# Fitting a nanobody to a polyketide cyclase

How do you bind a surface that is oily in one place and positively charged right beside it? Nonpolar side chains need a close fit, while charged ones need water or a polar partner. That was the problem on this polyketide cyclase from Sphingomonadales, where phenylalanines and isoleucines lay next to a group of arginines.

The target: MRVSSVFEADPQRVWDLVRRSDTLDFVASPILAFHPHDGAFPETWAGGRYRASLRLFGIIPLGSQTIGIEFPEGAEGMVLRDNGSGHLAKTWDHWIFIRPAPGGRTHYTDRIDVAAGILTPFVLAFARFFYAHRQRRWRRLLRG

The starting nanobody: EVQLVESGGGLVQAGGSLRLSCVASGITSSSIATAWYRQPPGNERDWVATIFFGIPFYADSVKGRFTVSRDNAKNTLYLQMNSLEPEDTATYYCWDGNYDIWGQGTLVTVSS

Structure prediction before any mutation:
């Protein structure tokens, strides 16, 4: 599954922001909140695995999620992978592609591969909504 | 342009009821997620209730007292608030998740 937008910002600015952990909080709000199990997330994502509790609308517990940050070797350009898993979905493999667009803009793509057994179609519908929401939140972030 | 307009707020005695409405205009299709939030005086905005993929969800503090519903034909989200308590005093906001937009809010004051 893919969701794409063109942002009115240069790719380096988008890349600098996507690597900050507080960007996740901003773009997921108010649909999902991520509460790290071990203190706080690093200010800037490093490669590694991070355990977090998910809360729907900031309050309703959805169980644990592992955030698996990777910067894929040999990847051309600005690519970030969250190869995650959790209570709701056994596989939540998320790729972010940041590429130049005409006029000094950014073509931003979220690609998501989800496996949740018989619930996979429902989880995909949520994911399409959620990542579209995240990209609308990105536009707000970039204006400020 | 998509806009949300809340109405139905006012002053009510503890134990009373109010029905809030949120009318959405400029929408081309039904929203997947619509919600009510509230901001008590001097506090942060708190989640109250959501309809998500047609299923209602409630904060623990309002379960059994509040009912969220939607009339898709009128593009209107409702919040029926029963057994109101002074702690329910807040400005109530409507949120649309497809557009990430908020209404202006409607004030609810619950007196002892």
């Amino acid at each position: 599954m893919r969701v794409s937008s063109v942002f009115e910002a240069d790719p380096q600015r988008v890349w600098d922001l996507v690597r900050r952990s507080d960007t996740l909080d901003f773009v997921a709000s108010p649909i999902l909140a991520f509460h790290p199990h071990d203190g706080a997330f690093p200010e800037t994502w490093a490669g590694g695995r991070y355990r977090a509790s998910l809360r729907l609308f900031g309050i309703i517990p959805l169980g644990s999620q592992t955030i698996g940050i990777e910067f894929p070797e040999g990847a051309e350009g600005m690519v970030l992978r969250d190869n995650g898993s959790g209570h709701l979905a056994k596989t939540w493999d998320h790729w972010i592609f940041i590429r130049p667009a005409p006029g000094g803009r950014t073509h931003y793509t979220d690609r998501i591969d989800v496996a949740a057994g018989i619930l996979t179609p429902f989880v995909l519908a949520f994911a399409r909504f959620f990542y579209a929401h995240r990209q609308r939140r990105w536009r707000r972030l970039l204006r400020g | 342009e998509v806009q949300l307009v809340e109405s139905g707020g006012g002053l009510v005695q503890a134990g009373g009821s109010l029905r809030l409405s949120c009318v959405a205009s400029g929408i081309t299709s039904s929203s997947i997620a619509t919600a009510w939030y509230r901001q008590p005086p001097g506090n942060e905005r708190d989640w109250v209730a959501t309809i998500f993929f047609g299923i209602p969800f409630y904060a623990d503090s309002v379960k059994g007292r509040f009912t969220v519903s939607r009339d898709n034909a009128k593009n209107t989200l409702y919040l029926q608030m029963n057994s109101l308590e002074p702690e329910d005093t807040a400005t109530y906001y409507c949120w649309d998740g497809n557009y990430d937009i908020w209404g202006q809010g409607t004030l609810v004051t619950v007196s002892s």

Every structure and binding effect here was computed, and none was measured. Numbering runs sequentially along each chain, without an antibody scheme. All substitutions were made in the binder, on the best design so far, which we will call the parent.

## CDR1 and CDR3 around target F129

We began with A33D in CDR1, where alanine rested against target F129. The result was a predicted loss, with no reliable placement of the binder. Burying a charge beside an aromatic ring was probably costly.

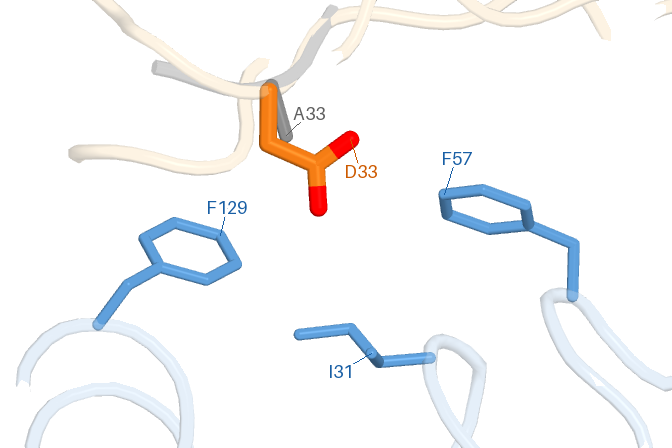
A33D is overlaid on the parent's pose near target I31, F57 and F129, with the old side chain gray, the new one orange and target residues blue. Here and below, any dashes link polar atoms that lie close in one sampled model; the discussion ignores those that don't recur across predictions.

Next came N98D in CDR3, where asparagine made a backbone hydrogen bond to target R136. Predicted binding was essentially unchanged, and the parent stayed. Aspartate kept that bond but added no salt bridge, so its charge apparently bought little.

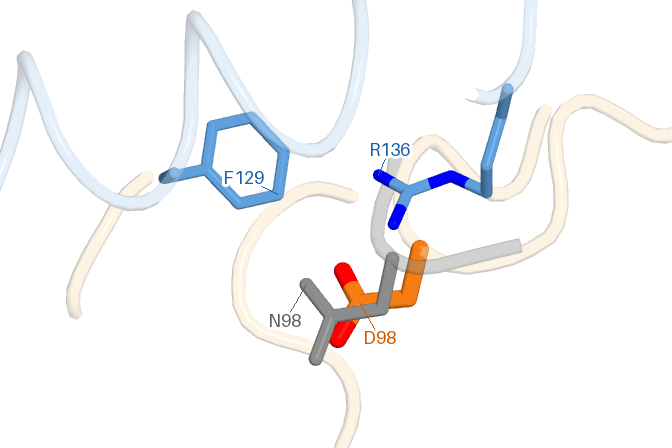
N98D is shown beside target F129 and R136.

W95Y replaced a CDR3 tryptophan that lay against target loop residues P30 and I31. This brought a large predicted gain and became the parent. Tyrosine touched only P30, but other contacts shifted. Binder G97 moved its backbone hydrogen bond from target R136 to H133, binder N98 met target F129, and binder F52 reached target L56. The smaller ring may have let the loops settle more comfortably.

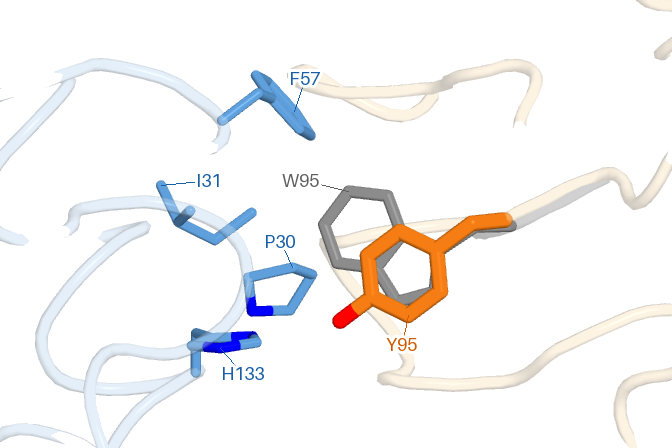
W95Y is shown with target P30, I31, F57 and H133.

## The aromatic contacts and their neighbors

F53Y+Y95W+G97Y altered a CDR2 ring lying on target A125 and F126, along with the CDR3 contacts to target P30 and H133. A large predicted loss followed, leaving no dependable pose. Restoring tryptophan was one suspect, though any of the three could have contributed.

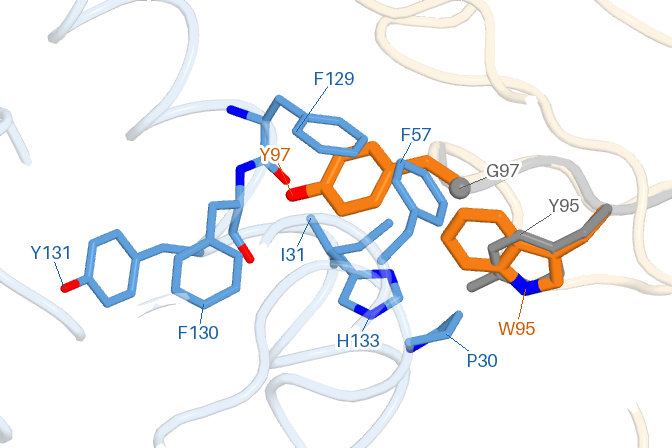
G97Y and Y95W are overlaid on the parent's pose near target P30, I31, F129 and H133.

In F52N+Y95S+Y99F, the outgoing F52 touched target L56 and F126, Y95 touched target P30, and Y99 grazed target R136. The predicted loss was large, and the binding geometry became uncertain. Trading two interface rings for small polar groups plausibly removed too much nonpolar surface.

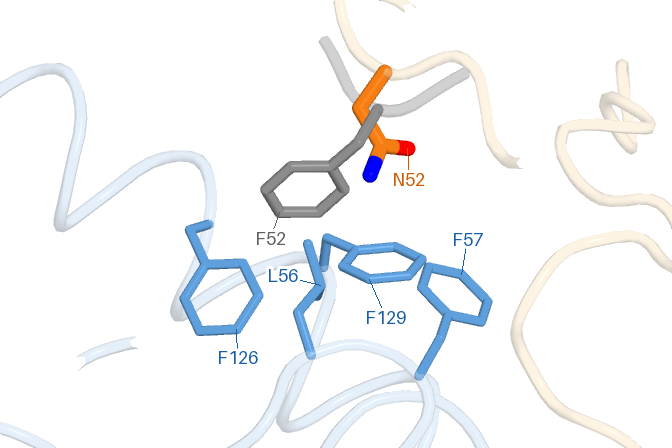
F52N is overlaid on the parent's pose among target L56, F57, F126 and F129.

I32W changed a CDR1 isoleucine that leaned on target F129. It produced a large predicted loss and no convincing complex. Perhaps there was too little room for tryptophan.

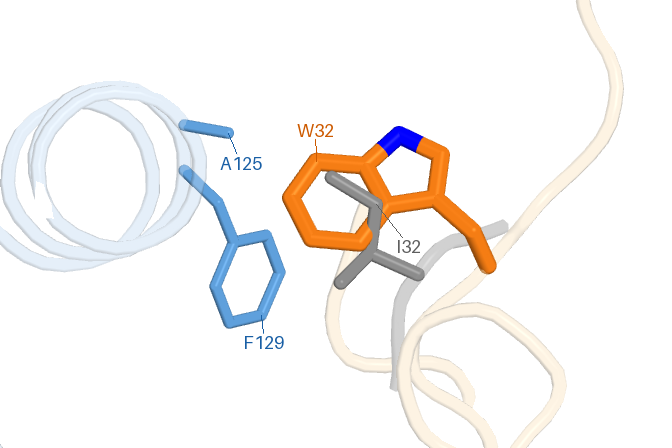
I32W is shown beside target A125 and F126.

Then came F53L+N98S+Y99R. Binder F53 covered target A125 and F126, N98 engaged target F129 and R136, and Y99 brushed that same arginine. This design suffered a large predicted loss and could not be placed reliably. Arginine beside arginine may have been repulsive, but the three effects could not be separated.

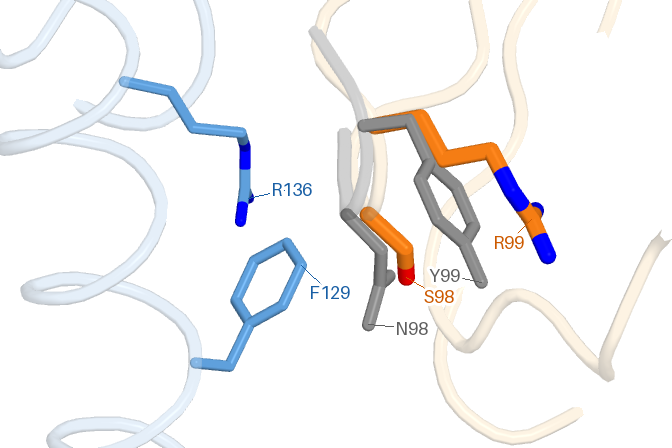
N98S and Y99R are shown with target F129 and R136.

F53Y alone added a hydroxyl to the ring on target A125 and F126. That was enough for a large predicted loss, with the pose left unresolved. This nonpolar stretch of helix probably offered the hydroxyl no partner.

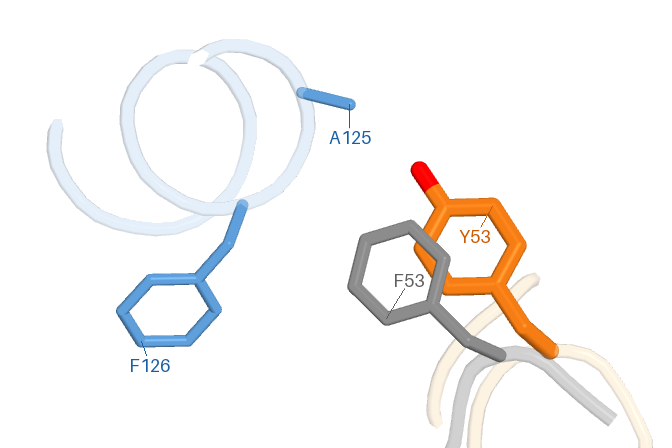
F53Y is overlaid on the parent's pose against target A125 and F126.

## CDR3 along the arginine-bearing helix

N98R replaced the asparagine that touched target F129 and hydrogen-bonded to R136. The outcome was a large predicted loss, without a trustworthy pose. A long, positive side chain likely suited neither the space nor the nearby charge.

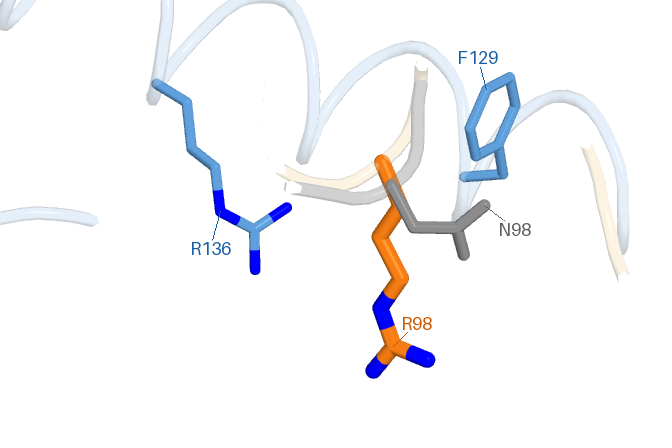
N98R is overlaid on the parent's pose near target F129 and R136.

Y95R+G97N+D100S changed the contacts to target P30 and H133, plus an aspartate with several roles. Binder D100 lay against target H133 and R137, formed salt bridges with R137 and R140, and made a backbone hydrogen bond to R140. We saw a large predicted loss and no settled placement. Making CDR3 more positive opposite arginines was a plausible cause, though no substitution was isolated.

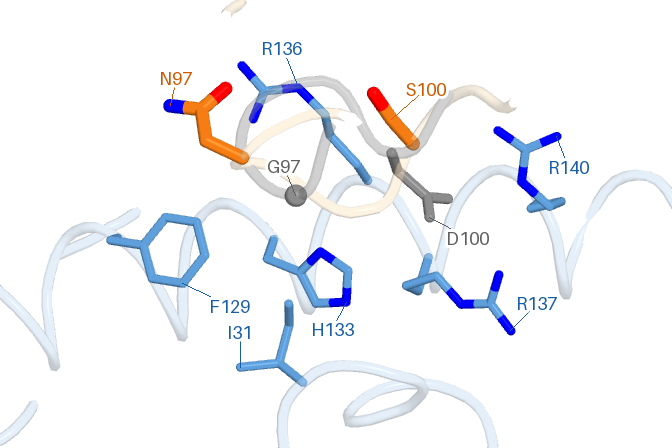
D100S and G97N are overlaid on the parent's pose near target H133, R136, R137 and R140.

D100M exchanged only that aspartate, the partner of target R137 and R140. Again the predicted loss was large, and no clear pose emerged. Methionine cannot form salt bridges, which probably mattered here.

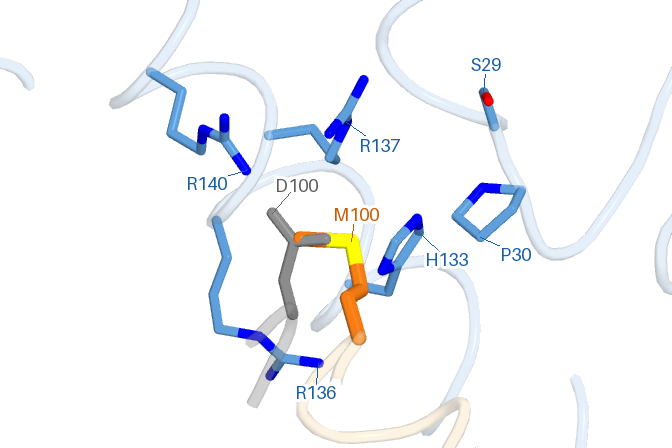
D100M is shown with target P30, H133, R137 and R140.

I55L+Y95W+N98D combined a CDR2 position lacking any consistent target contact with the residues on target P30, F129 and R136. It gave a large predicted loss. Tryptophan regained target I31, binder G97 switched back from target H133 to R136, binder F52 left target L56, and binder D98 kept the R136 bond without touching target F129. This reversal of the earlier rearrangement suggested Y95W as the main cause, without proving it.

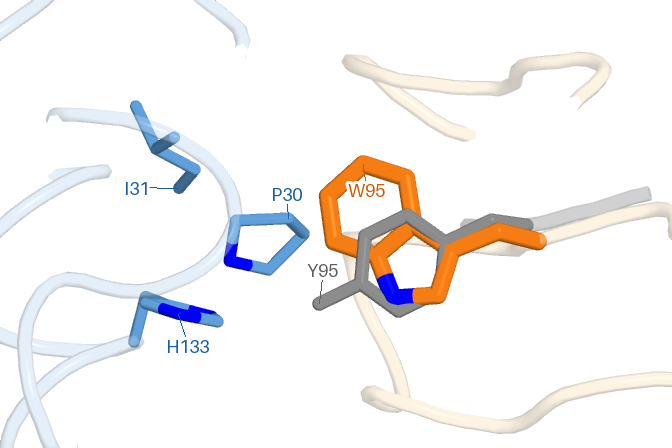
Y95W is shown beside target P30, I31 and H133.

D100N put an amide in place of the carboxylate bridging target R137 and R140. Despite the similar shape, a large predicted loss resulted, and the pose became doubtful. Together with methionine, this argued that the negative charge itself was needed.

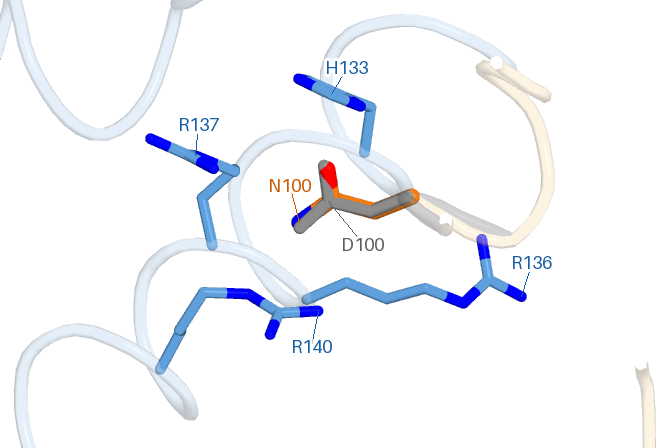
D100N is overlaid on the parent's pose among target H133, R136, R137 and R140.

N98Q lengthened by one carbon the side chain next to target F129 and R136. This was a predicted loss. Glutamine retained the backbone bond to R136 but gave up F129, suggesting that the shorter amide fitted better.

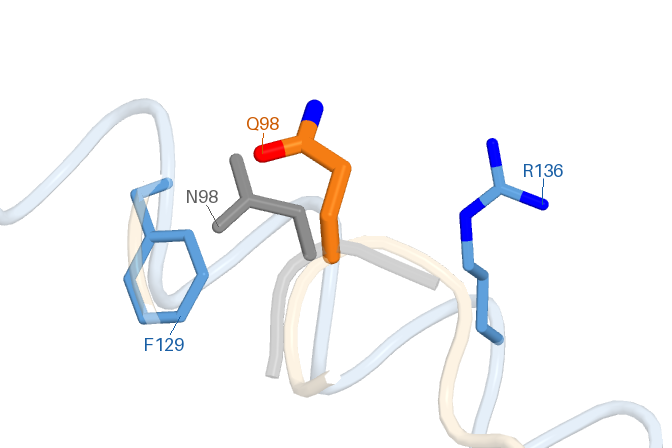
N98Q is shown with target F129 and R136.

F53W+Y95W+G97R enlarged the residues contacting target A125 and F126, P30, and H133, respectively. The combination met with a large predicted loss and had no credible pose. Crowding or the added positive charge could have been responsible.

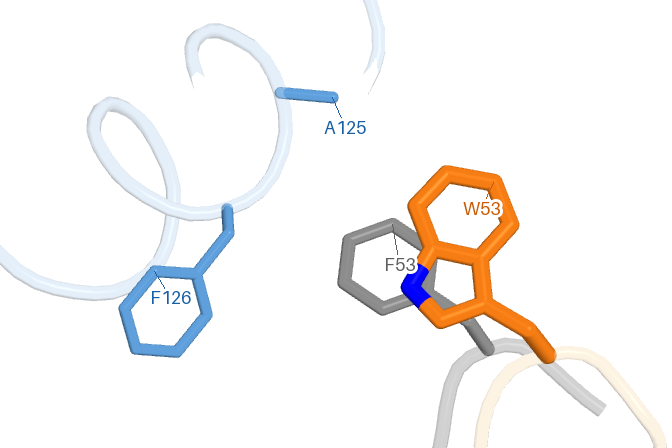
F53W is overlaid on the parent's pose beside target A125 and F126.

Y99E replaced the tyrosine that only skimmed target R136. It delivered a predicted gain and was carried forward. Glutamate formed a salt bridge with R136, while binder F53 picked up target F122. Turning a marginal contact into a charge pair was the likely benefit.

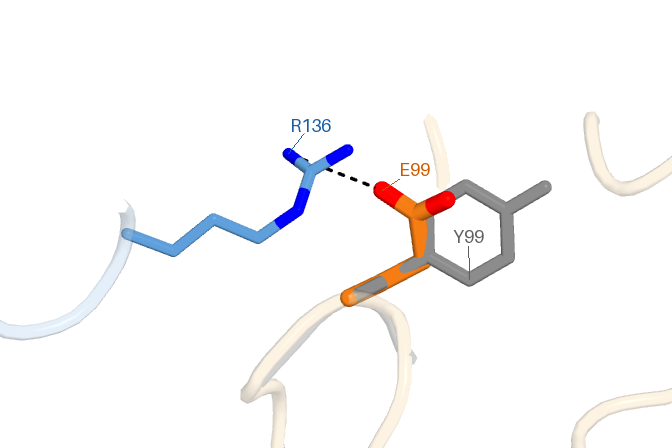
Y99E is shown next to target R136.

## CDR1 and CDR2 on the nonpolar patch

F57V changed the binder's own F57, a CDR2 residue resting on target I60. The design registered a predicted loss. Valine scarcely reached I60. Elsewhere, binder Y37 met target P30, binder F52 met target F57, and binder D100 traded contact with target H133 for R136. Those adjustments apparently did not make up for the missing ring.

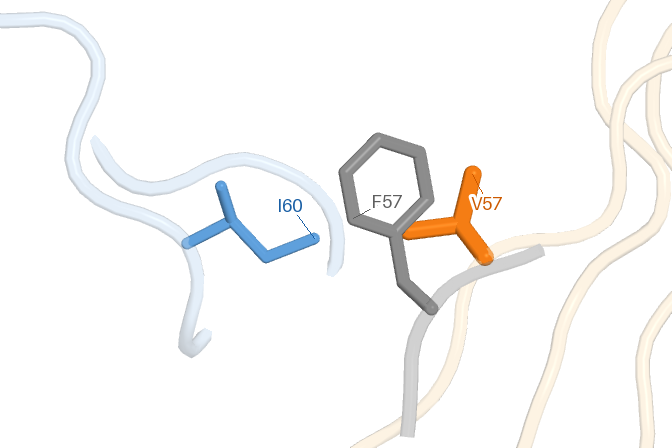
Binder F57V is shown beside target I60.

In A33M+F52L+I55L, the outgoing alanine touched target F57 and F129, the phenylalanine touched target L56 and F126, and the isoleucine had no lasting partner. A predicted gain made this the new parent. Binder M33 kept alanine's contacts and added target I31, L52 lay against target F57, F126 and F129, and L55 remained unengaged. Binder Y37 and F57 gained target P30 and F57, respectively, while binder F53 lost target F122. Growing one side chain while shrinking another may have improved the fit, but the credit belonged to the combination.

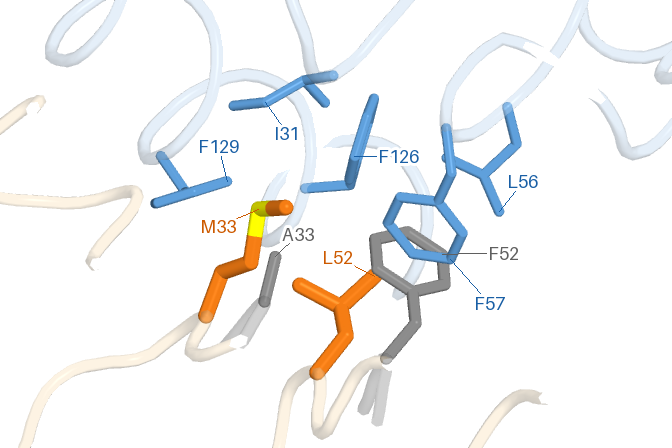
A33M and F52L are shown among target I31, L56, F57, F126 and F129.

## The interface as a whole

The best design carried A33M+F52L+I55L+W95Y+Y99E. It showed a large predicted gain over the start, with a confidently modelled interface.

Its sequence: EVQLVESGGGLVQAGGSLRLSCVASGITSSSIMTAWYRQPPGNERDWVATILFGLPFYADSVKGRFTVSRDNAKNTLYLQMNSLEPEDTATYYCYDGNEDIWGQGTLVTVSS

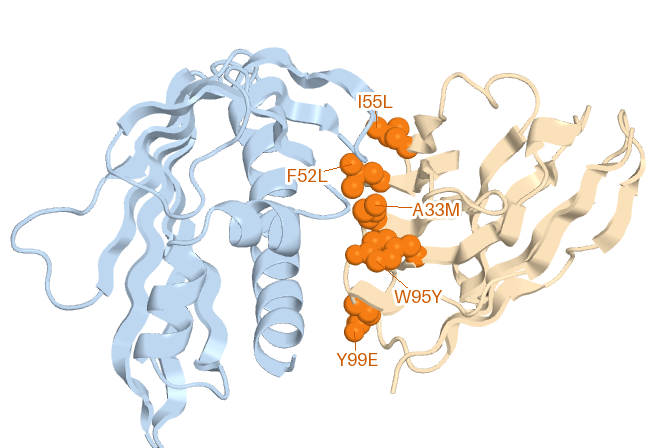
The final complex is shown with the target pale blue, the binder pale orange and the side chains that differ from the start as orange spheres.

So what did this target want? On the nonpolar patch, the predictions favored closely fitted hydrophobic side chains: binder I32, M33 and L52 around target F129, binder F53 on target A125 and F126, and binder F57 on target I60. Binder Y37, W47 and T50 also contacted the target's loops, but were never varied.

In CDR3, the predictions favored tyrosine over tryptophan at 95, a short side chain at 98, and acids at 99 and 100 facing target R136, R137 and R140. Binder G97 supplied a backbone hydrogen bond, although its replacements were only tested in combinations.

They disfavored aspartate at binder position 33, tryptophan at 32, a ring hydroxyl at 53, valine at 57, longer side chains at 98, and removal of the charge at 100.